Biochemist: How does a binder grip a mostly helical surface of small side chains, with charged residues around it? That is the problem at this site on 5-carboxymethyl-2-hydroxymuconate Delta-isomerase from Paraburkholderia.

The target sequence is MPQVRLECSSNLDSQFNPEQTLLRLNEALIDSGLFNEVDIKSRIIRCERFLIGRSTEDHAFVHLQIIILSGRDTATKAGLSARMLTALRDCFEPLAGVQTQLGVQVLDNERETYSKEFV

The starting minibinder, 70 residues long, is SASRIADYYSREPFDLIARFFLQQRGIPVAPEKGAGMRQALALLERDPEAARRFERDFGITAEHLRRALQ

Backbone model:
């Protein structure tokens, strides 16, 4: 870990570069000093169908979910969340006439139930 | 238009973020509530590099911390 999931509403395709965004997000995680570089696995999930309130017009969202092993204190998780929100904001161009919500969620994964192997 | 991160946050998240920043720099933080913001503000006011780094990384300025401490 970490597992990094970037969920984007489908109306944002022209507002970011997918490959560059994943790289910049991973670089921000590496720079945090909290993780080994090769443990960071990121992907983009394009939400082809989405709804914000009662409309898909004039609204967009980006949800960055970061799943980490448990044991980090609250200040670390809050700081990581805020740092990654800044990195995320820098990856997206504003879309005229559309209010875009950017959010970061840091989740704990229970250490004792996580299994991993190199092959 | 995009909102600045500081427009979204309030006092409690600022203290946690400030604690994280100080921890990353190896600076011990006192345990009482608000100590992160006070210690970070003191650092930002005397160290322009720290102030630029804090704003770059978190979207928060010394002025945001000062207002939150009032």
């Amino acid at each position: 870990m970490p597992q990094v999931r970037l969920e984007c509403s489908s109306n944002l395709d022209s507002q970011f570069n997918p490959e560059q965004t994943l790289l910049r997000l991973n670089e921000a995680l590496i720079d945090s000093g909290l993780f080994n570089e090769v443990d960071i696995k990121s992907r983009i999930i394009r939400c082809e169908r989405f709804l914000i309130g009662r409309s898909t017009e004039d609204h967009a969202f980006v949800h960055l979910q970061i799943i980490i092993l448990s044991g980090r204190d609250t200040a670390t998780k809050a700081g990581l969340s805020a740092r990654m929100l800044t990195a995320l904001r820098d990856c997206f161009e504003p879309l005229a006439g559309v209010q875009t919500q950017l959010g970061v969620q840091v989740l704990d994964n229970e250490r004792e139930t996580y299994s991993k192997e190199f092959v | 238009s995009a909102s600045r991160i500081a427009d979204y946050y309030s006092r409690e998240p600022f203290d946690l973020i400030a604690r994280f920043f100080l921890q990353q720099r190896g600076i011990p933080v006192a345990p009482e509530k608000g100590a992160g913001m006070r210690q970070a503000l003191a650092l930002l006011e005397r160290d322009p590099e720290a102030a630029r780094r804090f704003e770059r990384d978190f979207g928060i300025t010394a002025e945001h911390l000062r207002r939150a401490l009032q």

Structural biologist: The structures and binding outcomes here are all computed, not measured. The binder meets the target mainly through its second and fourth helices.

Biochemist: Take Y9F, R56Q and D57E. Binder Y9 rests on target A82, R56 grazes T86, and D57 forms a salt bridge with R83 and a backbone hydrogen bond with T86.

Structural biologist: Predicted affinity is lower, with no reliable pose. Glutamate keeps the charge, but its extra length may misplace it.

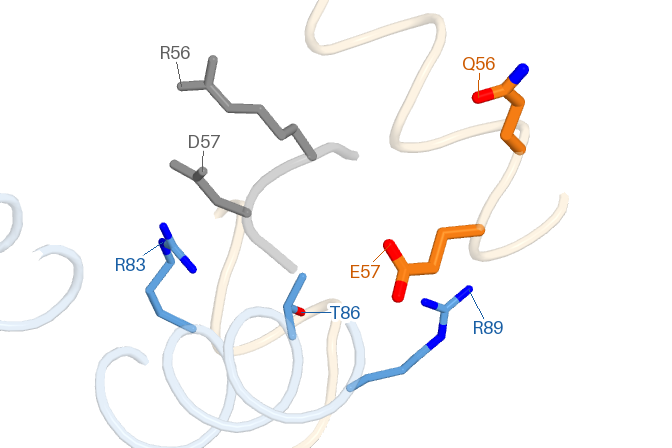
D57E and R56Q overlaid on the earlier pose near R83, T86 and R89, with old side chains gray, new ones orange and target residues blue. Each close-up shows one of several predicted models, with close polar atoms joined by dashes; the text goes by what most predictions agree on, which may be fewer bonds.

Biochemist: What about I5T, R19P and F58V? I5 touches target L85, R19 touches A75, and F58 covers G79, A82 and R83.

Structural biologist: This is a poorer predicted binder, and its placement is uncertain. Proline could disrupt helix 2, while valine offers less covering surface.

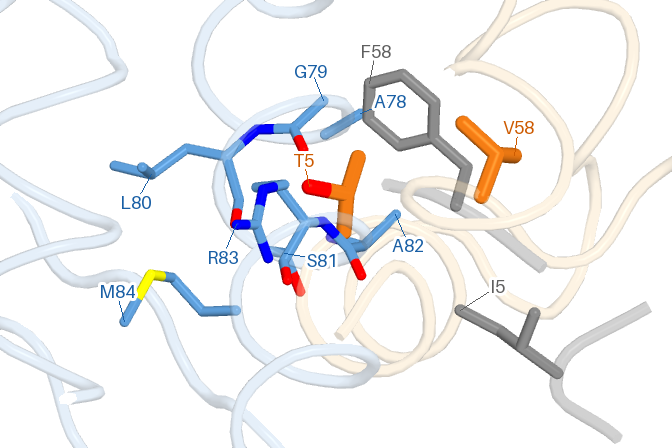
F58V and I5T overlaid near target G79, A82 and R83.

Biochemist: And F14L with Q23R, both in helix 2? F14 has no lasting target contact, and Q23 skims D73, A75 and T76.

Structural biologist: Predicted affinity is higher, so this becomes the working design. R23 forms a salt bridge with target D73 and a hydrogen bond with T76. Binder I17 also gains A78, F20 gains A75, and F58 makes a backbone hydrogen bond with T86. Arginine's reach and charge probably help, though L14, still off the interface, could contribute.

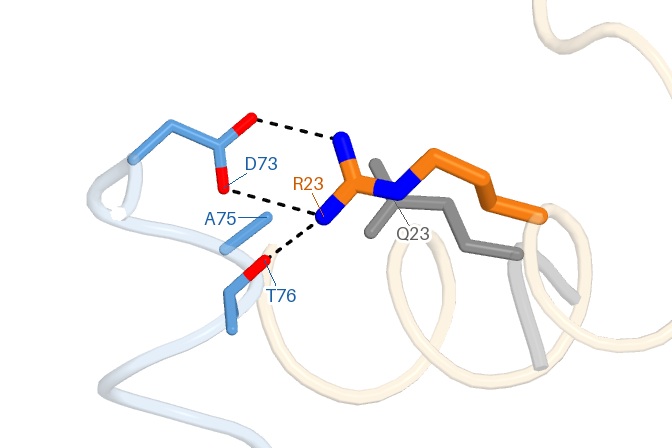
Q23R beside target D73, A75 and T76.

Biochemist: With those swaps kept, what do F20N, R56E and F58Y do? F20 lies across target A75, T76 and G79, R56 skims T86, and F58 covers the patch around A82.

Structural biologist: Predicted binding is much weaker, without a dependable pose. Glycine and alanine leave room for nonpolar rings, so added polarity may suit them poorly.

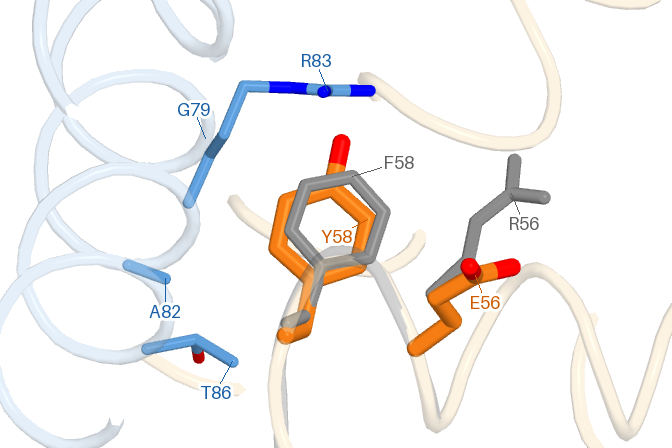
F58Y and R56E overlaid near target G79, A82, R83 and T86.

Biochemist: Consider S3P, R19Y and F58W. S3 brushes target R89, R19 now only brushes A75, and F58 sits over G79.

Structural biologist: It is expected to be a far weaker binder, with no clear docking position. Tryptophan may be too bulky, or proline may disturb helix 1.

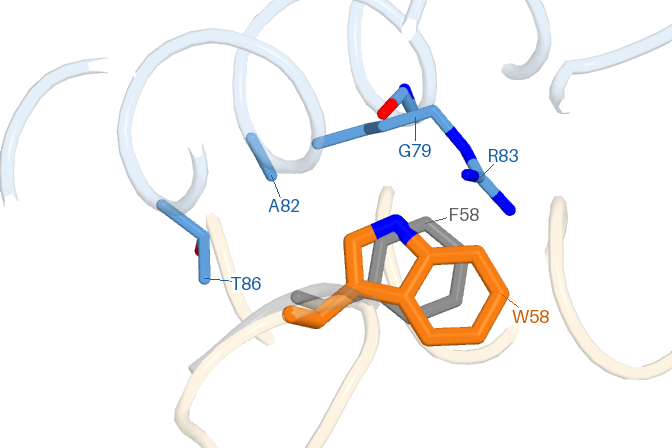
F58W overlaid near target G79, A82, R83 and T86.

Biochemist: How do L16Q, R19F and D57N fare? L16 nestles against target T74, A75 and A78, R19 grazes A75, and D57 pairs with R83.

Structural biologist: Predicted affinity is far lower and the pose unresolved. Asparagine cannot form the salt bridge, and glutamine probably fits a nonpolar patch badly.

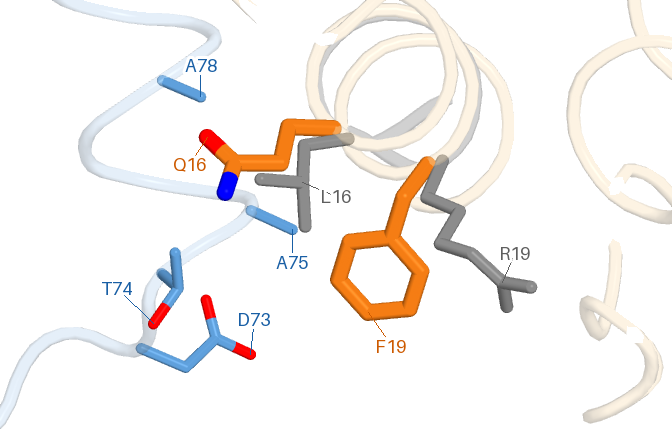
L16Q and R19F overlaid near target T74, A75 and A78.

Biochemist: Suppose L16V, Q24T and R56Y. L16 meets that same patch, Q24 hydrogen-bonds to target S32's backbone, and R56 skims T86.

Structural biologist: This mutant is a much poorer predicted binder, with no trustworthy pose. Valine and threonine are shorter and less favorable in helices, so reach or folding may suffer.

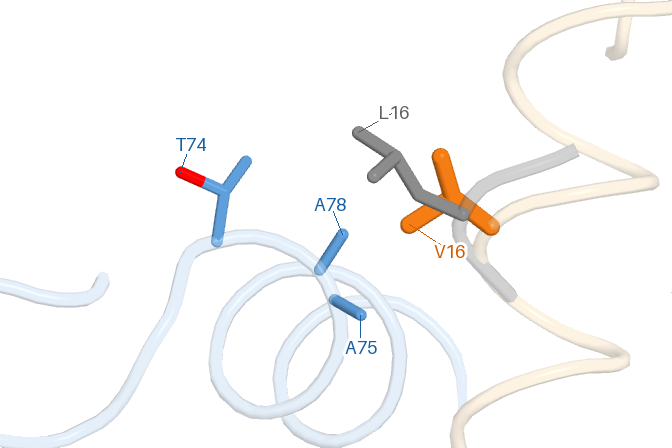
L16V beside target T74, A75 and A78.

Biochemist: What of I17L, R19Q and F58I? I17 contacts target A78 and A82, R19 brushes A75, and F58 spans G79 to R83.

Structural biologist: Predicted binding is far weaker, and the placement is doubtful. Isoleucine is nonpolar but lacks a flat face, so shape may matter at 58.

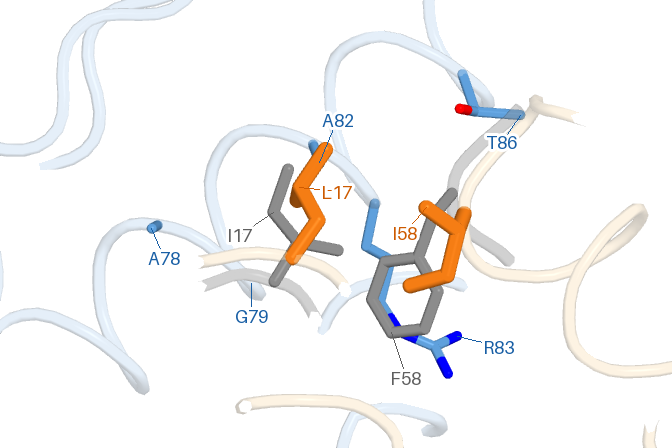
F58I and I17L overlaid near target A78, G79, A82 and R83.

Biochemist: Take S3A, E55Q and F58N. S3 and E55 graze target R89 and T86 respectively, while F58 lies against G79, A82 and R83.

Structural biologist: Predicted affinity is much lower, with no convincing pose. I suspect the lost ring, since the other two residues make little contact.

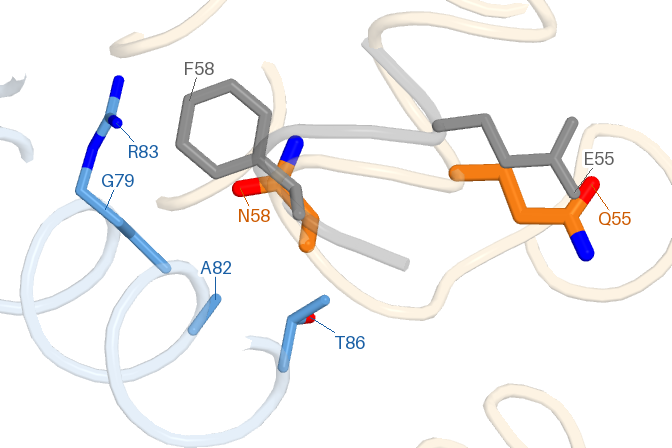
F58N and E55Q near target G79, A82, R83 and T86.

Biochemist: And I5V, F20A and R56K? I5 leans on target L85 and R89, F20 covers A75, T76 and G79, and R56 skims T86.

Structural biologist: A far weaker binder is expected, and its position is unclear. Alanine facing such small residues would probably leave a gap.

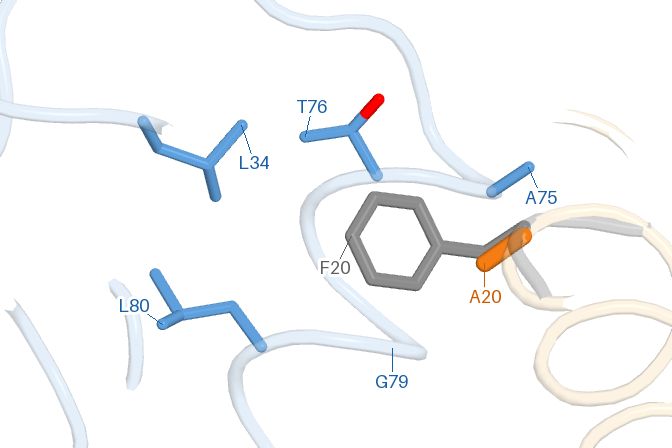
F20A overlaid near target A75, T76 and G79.

Biochemist: What happens with R23Q, R56Q and F58W? R23 engages target D73 and T76, R56 brushes T86, and F58 covers the A82 patch.

Structural biologist: Predicted binding is much weaker, with no settled pose. Losing the charge at 23 and enlarging 58 could both hurt.

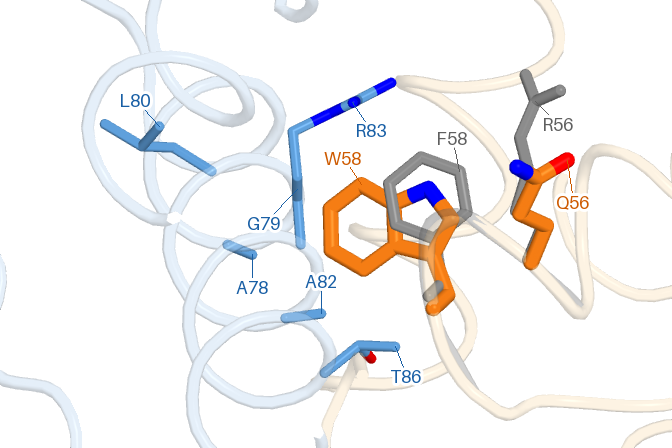
F58W and R56Q overlaid near target G79, A82, R83 and T86.

Biochemist: How about I5Y, L16R and R23H? I5 touches target L85 and R89, L16 meets T74, A75 and A78, and R23 pairs with D73.

Structural biologist: That makes a far poorer predicted binder, without a reliable pose. Arginine puts charge against a largely nonpolar patch, and histidine, short and mostly neutral, probably cannot replace the salt bridge.

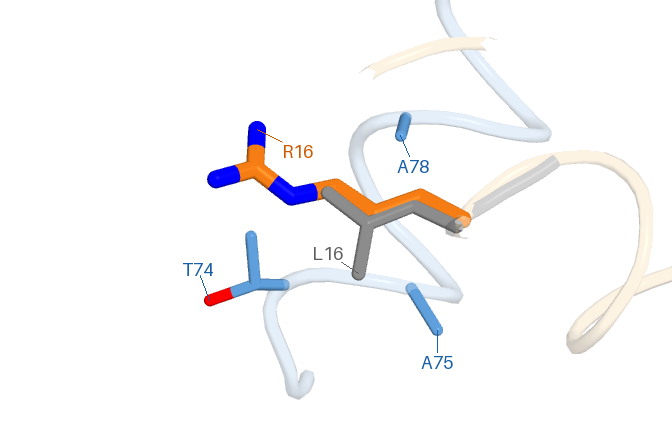
L16R overlaid near target T74, A75 and A78.

Biochemist: Consider F20Y and R56H. F20 rests on target A75, T76 and G79, and R56 grazes T86.

Structural biologist: Predicted affinity is lower. Both replacements keep those contacts, which leaves the result unexplained, though partly burying tyrosine's hydroxyl might be costly.

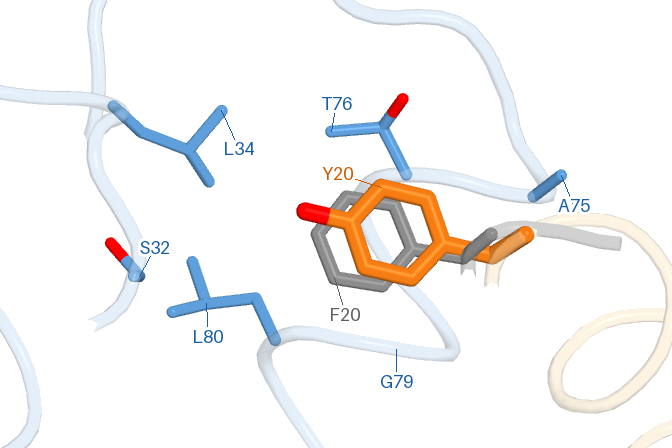
F20Y beside target L34, A75, T76 and G79.

Biochemist: What about D7E, P13Q and K33P, in helix 1, helix 2 and a loop? None of the old residues touches the target consistently.

Structural biologist: Predicted binding is much stronger, making this the working design. The new residues also stay off the interface, and binder R56 now sits near target R83, a normally unfavorable meeting of like charges. Contacts don't explain the gain. Removing a helical proline or stiffening the loop might steady the fold.

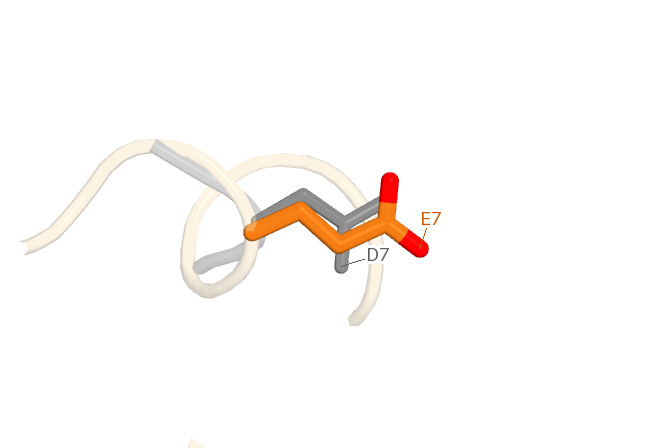
D7E, with no target residue close enough to draw.

Biochemist: From there, what do A2E and Y9H do? A2 skims target R89, and Y9 rests on A82.

Structural biologist: The mutant is a poorer predicted binder. E2 still only skims R89, and H9 merely grazes A82. Q24 loses its bond to S32, although D57 makes a backbone hydrogen bond with T86 and R56 leaves R83. The smaller ring may cover A82 less well.

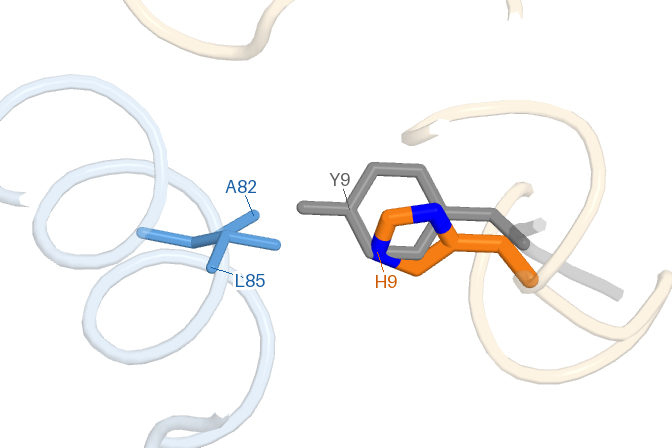
Y9H beside target A82 and L85.

Biochemist: And R19K, F20I and D57I? R19 brushes target A75, F20 now reaches L34 alongside A75, T76 and G79, and D57 pairs with R83.

Structural biologist: Predicted affinity is far lower, and the pose is uncertain. Removing both a ring and a salt bridge is the likely cost.

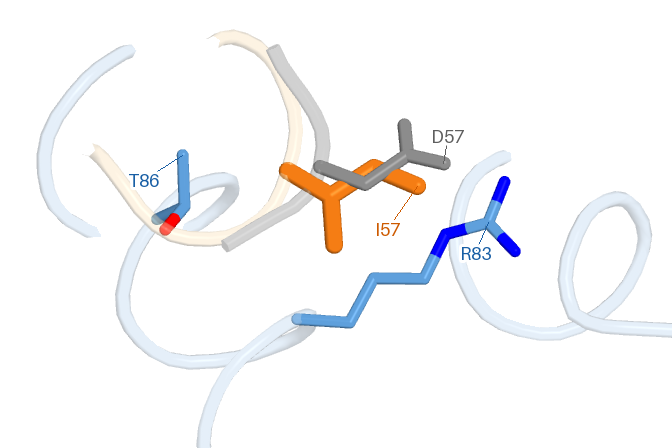
D57I overlaid near target R83 and T86.

Biochemist: Take S1E, F20Y and R23Y. S1 has a backbone hydrogen bond with target R89, F20 covers the patch including L34, and R23 engages D73 and T76.

Structural biologist: It is expected to be a much weaker binder. E1 only brushes R89, Y20 misses L34, and Y23 makes no lasting contact. Q24's bond to S32 goes too, as does R56's approach to R83. The lost polar links probably contribute.

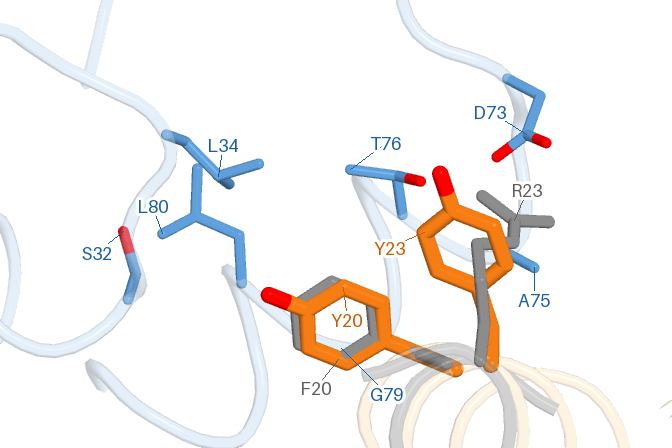
F20Y and R23Y near target L34, D73, T76 and G79.

Biochemist: What of L16V, F20N and D57V? L16 and F20 flank target A75, and D57 pairs with R83.

Structural biologist: Predicted binding is far weaker, with no dependable pose. Smaller side chains probably leave gaps, and valine cannot balance R83's charge.

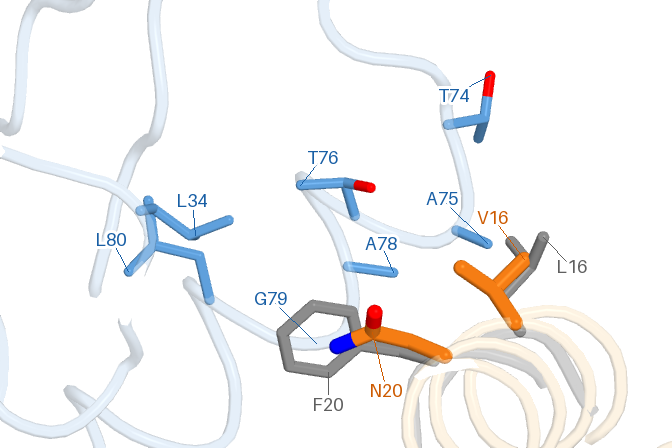
F20N and L16V overlaid near target A75, T76, A78 and G79.

Biochemist: Which design comes out best?

Structural biologist: The one carrying D7E, P13Q, F14L, Q23R and K33P. It is a far better predicted binder than the start, with a confidently modelled interface.

Its sequence is SASRIAEYYSREQLDLIARFFLRQRGIPVAPEPGAGMRQALALLERDPEAARRFERDFGITAEHLRRALQ

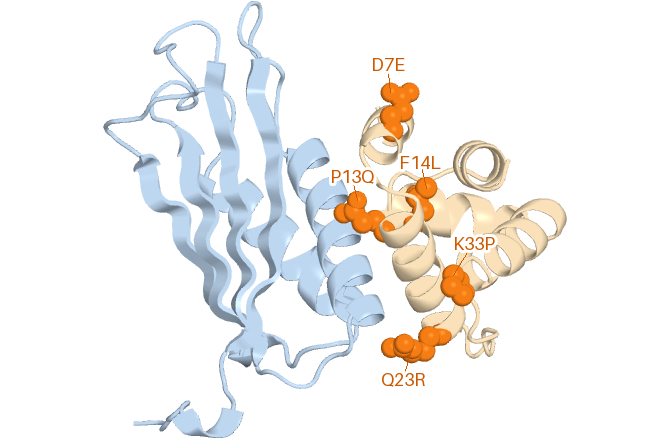
The final complex, with the target pale blue, the binder pale orange and side chains that differ from the start as orange spheres.

Biochemist: So what does this target want?

Structural biologist: Every mutant combines swaps, so individual roles are inferred. The predictions favor phenylalanine at binder positions 20 and 58 over the small residues around target G79, supported by nonpolar L16 and I17, with Y9 on A82 and I5 against R89. Around that core, they favor arginine at 23 for target D73 and T76, aspartate at 57 for R83, and glutamine at 24 for S32's backbone. Swaps away from the interface are worth exploring too. The predictions argue against shrinking, enlarging or adding polarity to the central nonpolar side chains, and against removing the charges that pair with D73 and R83.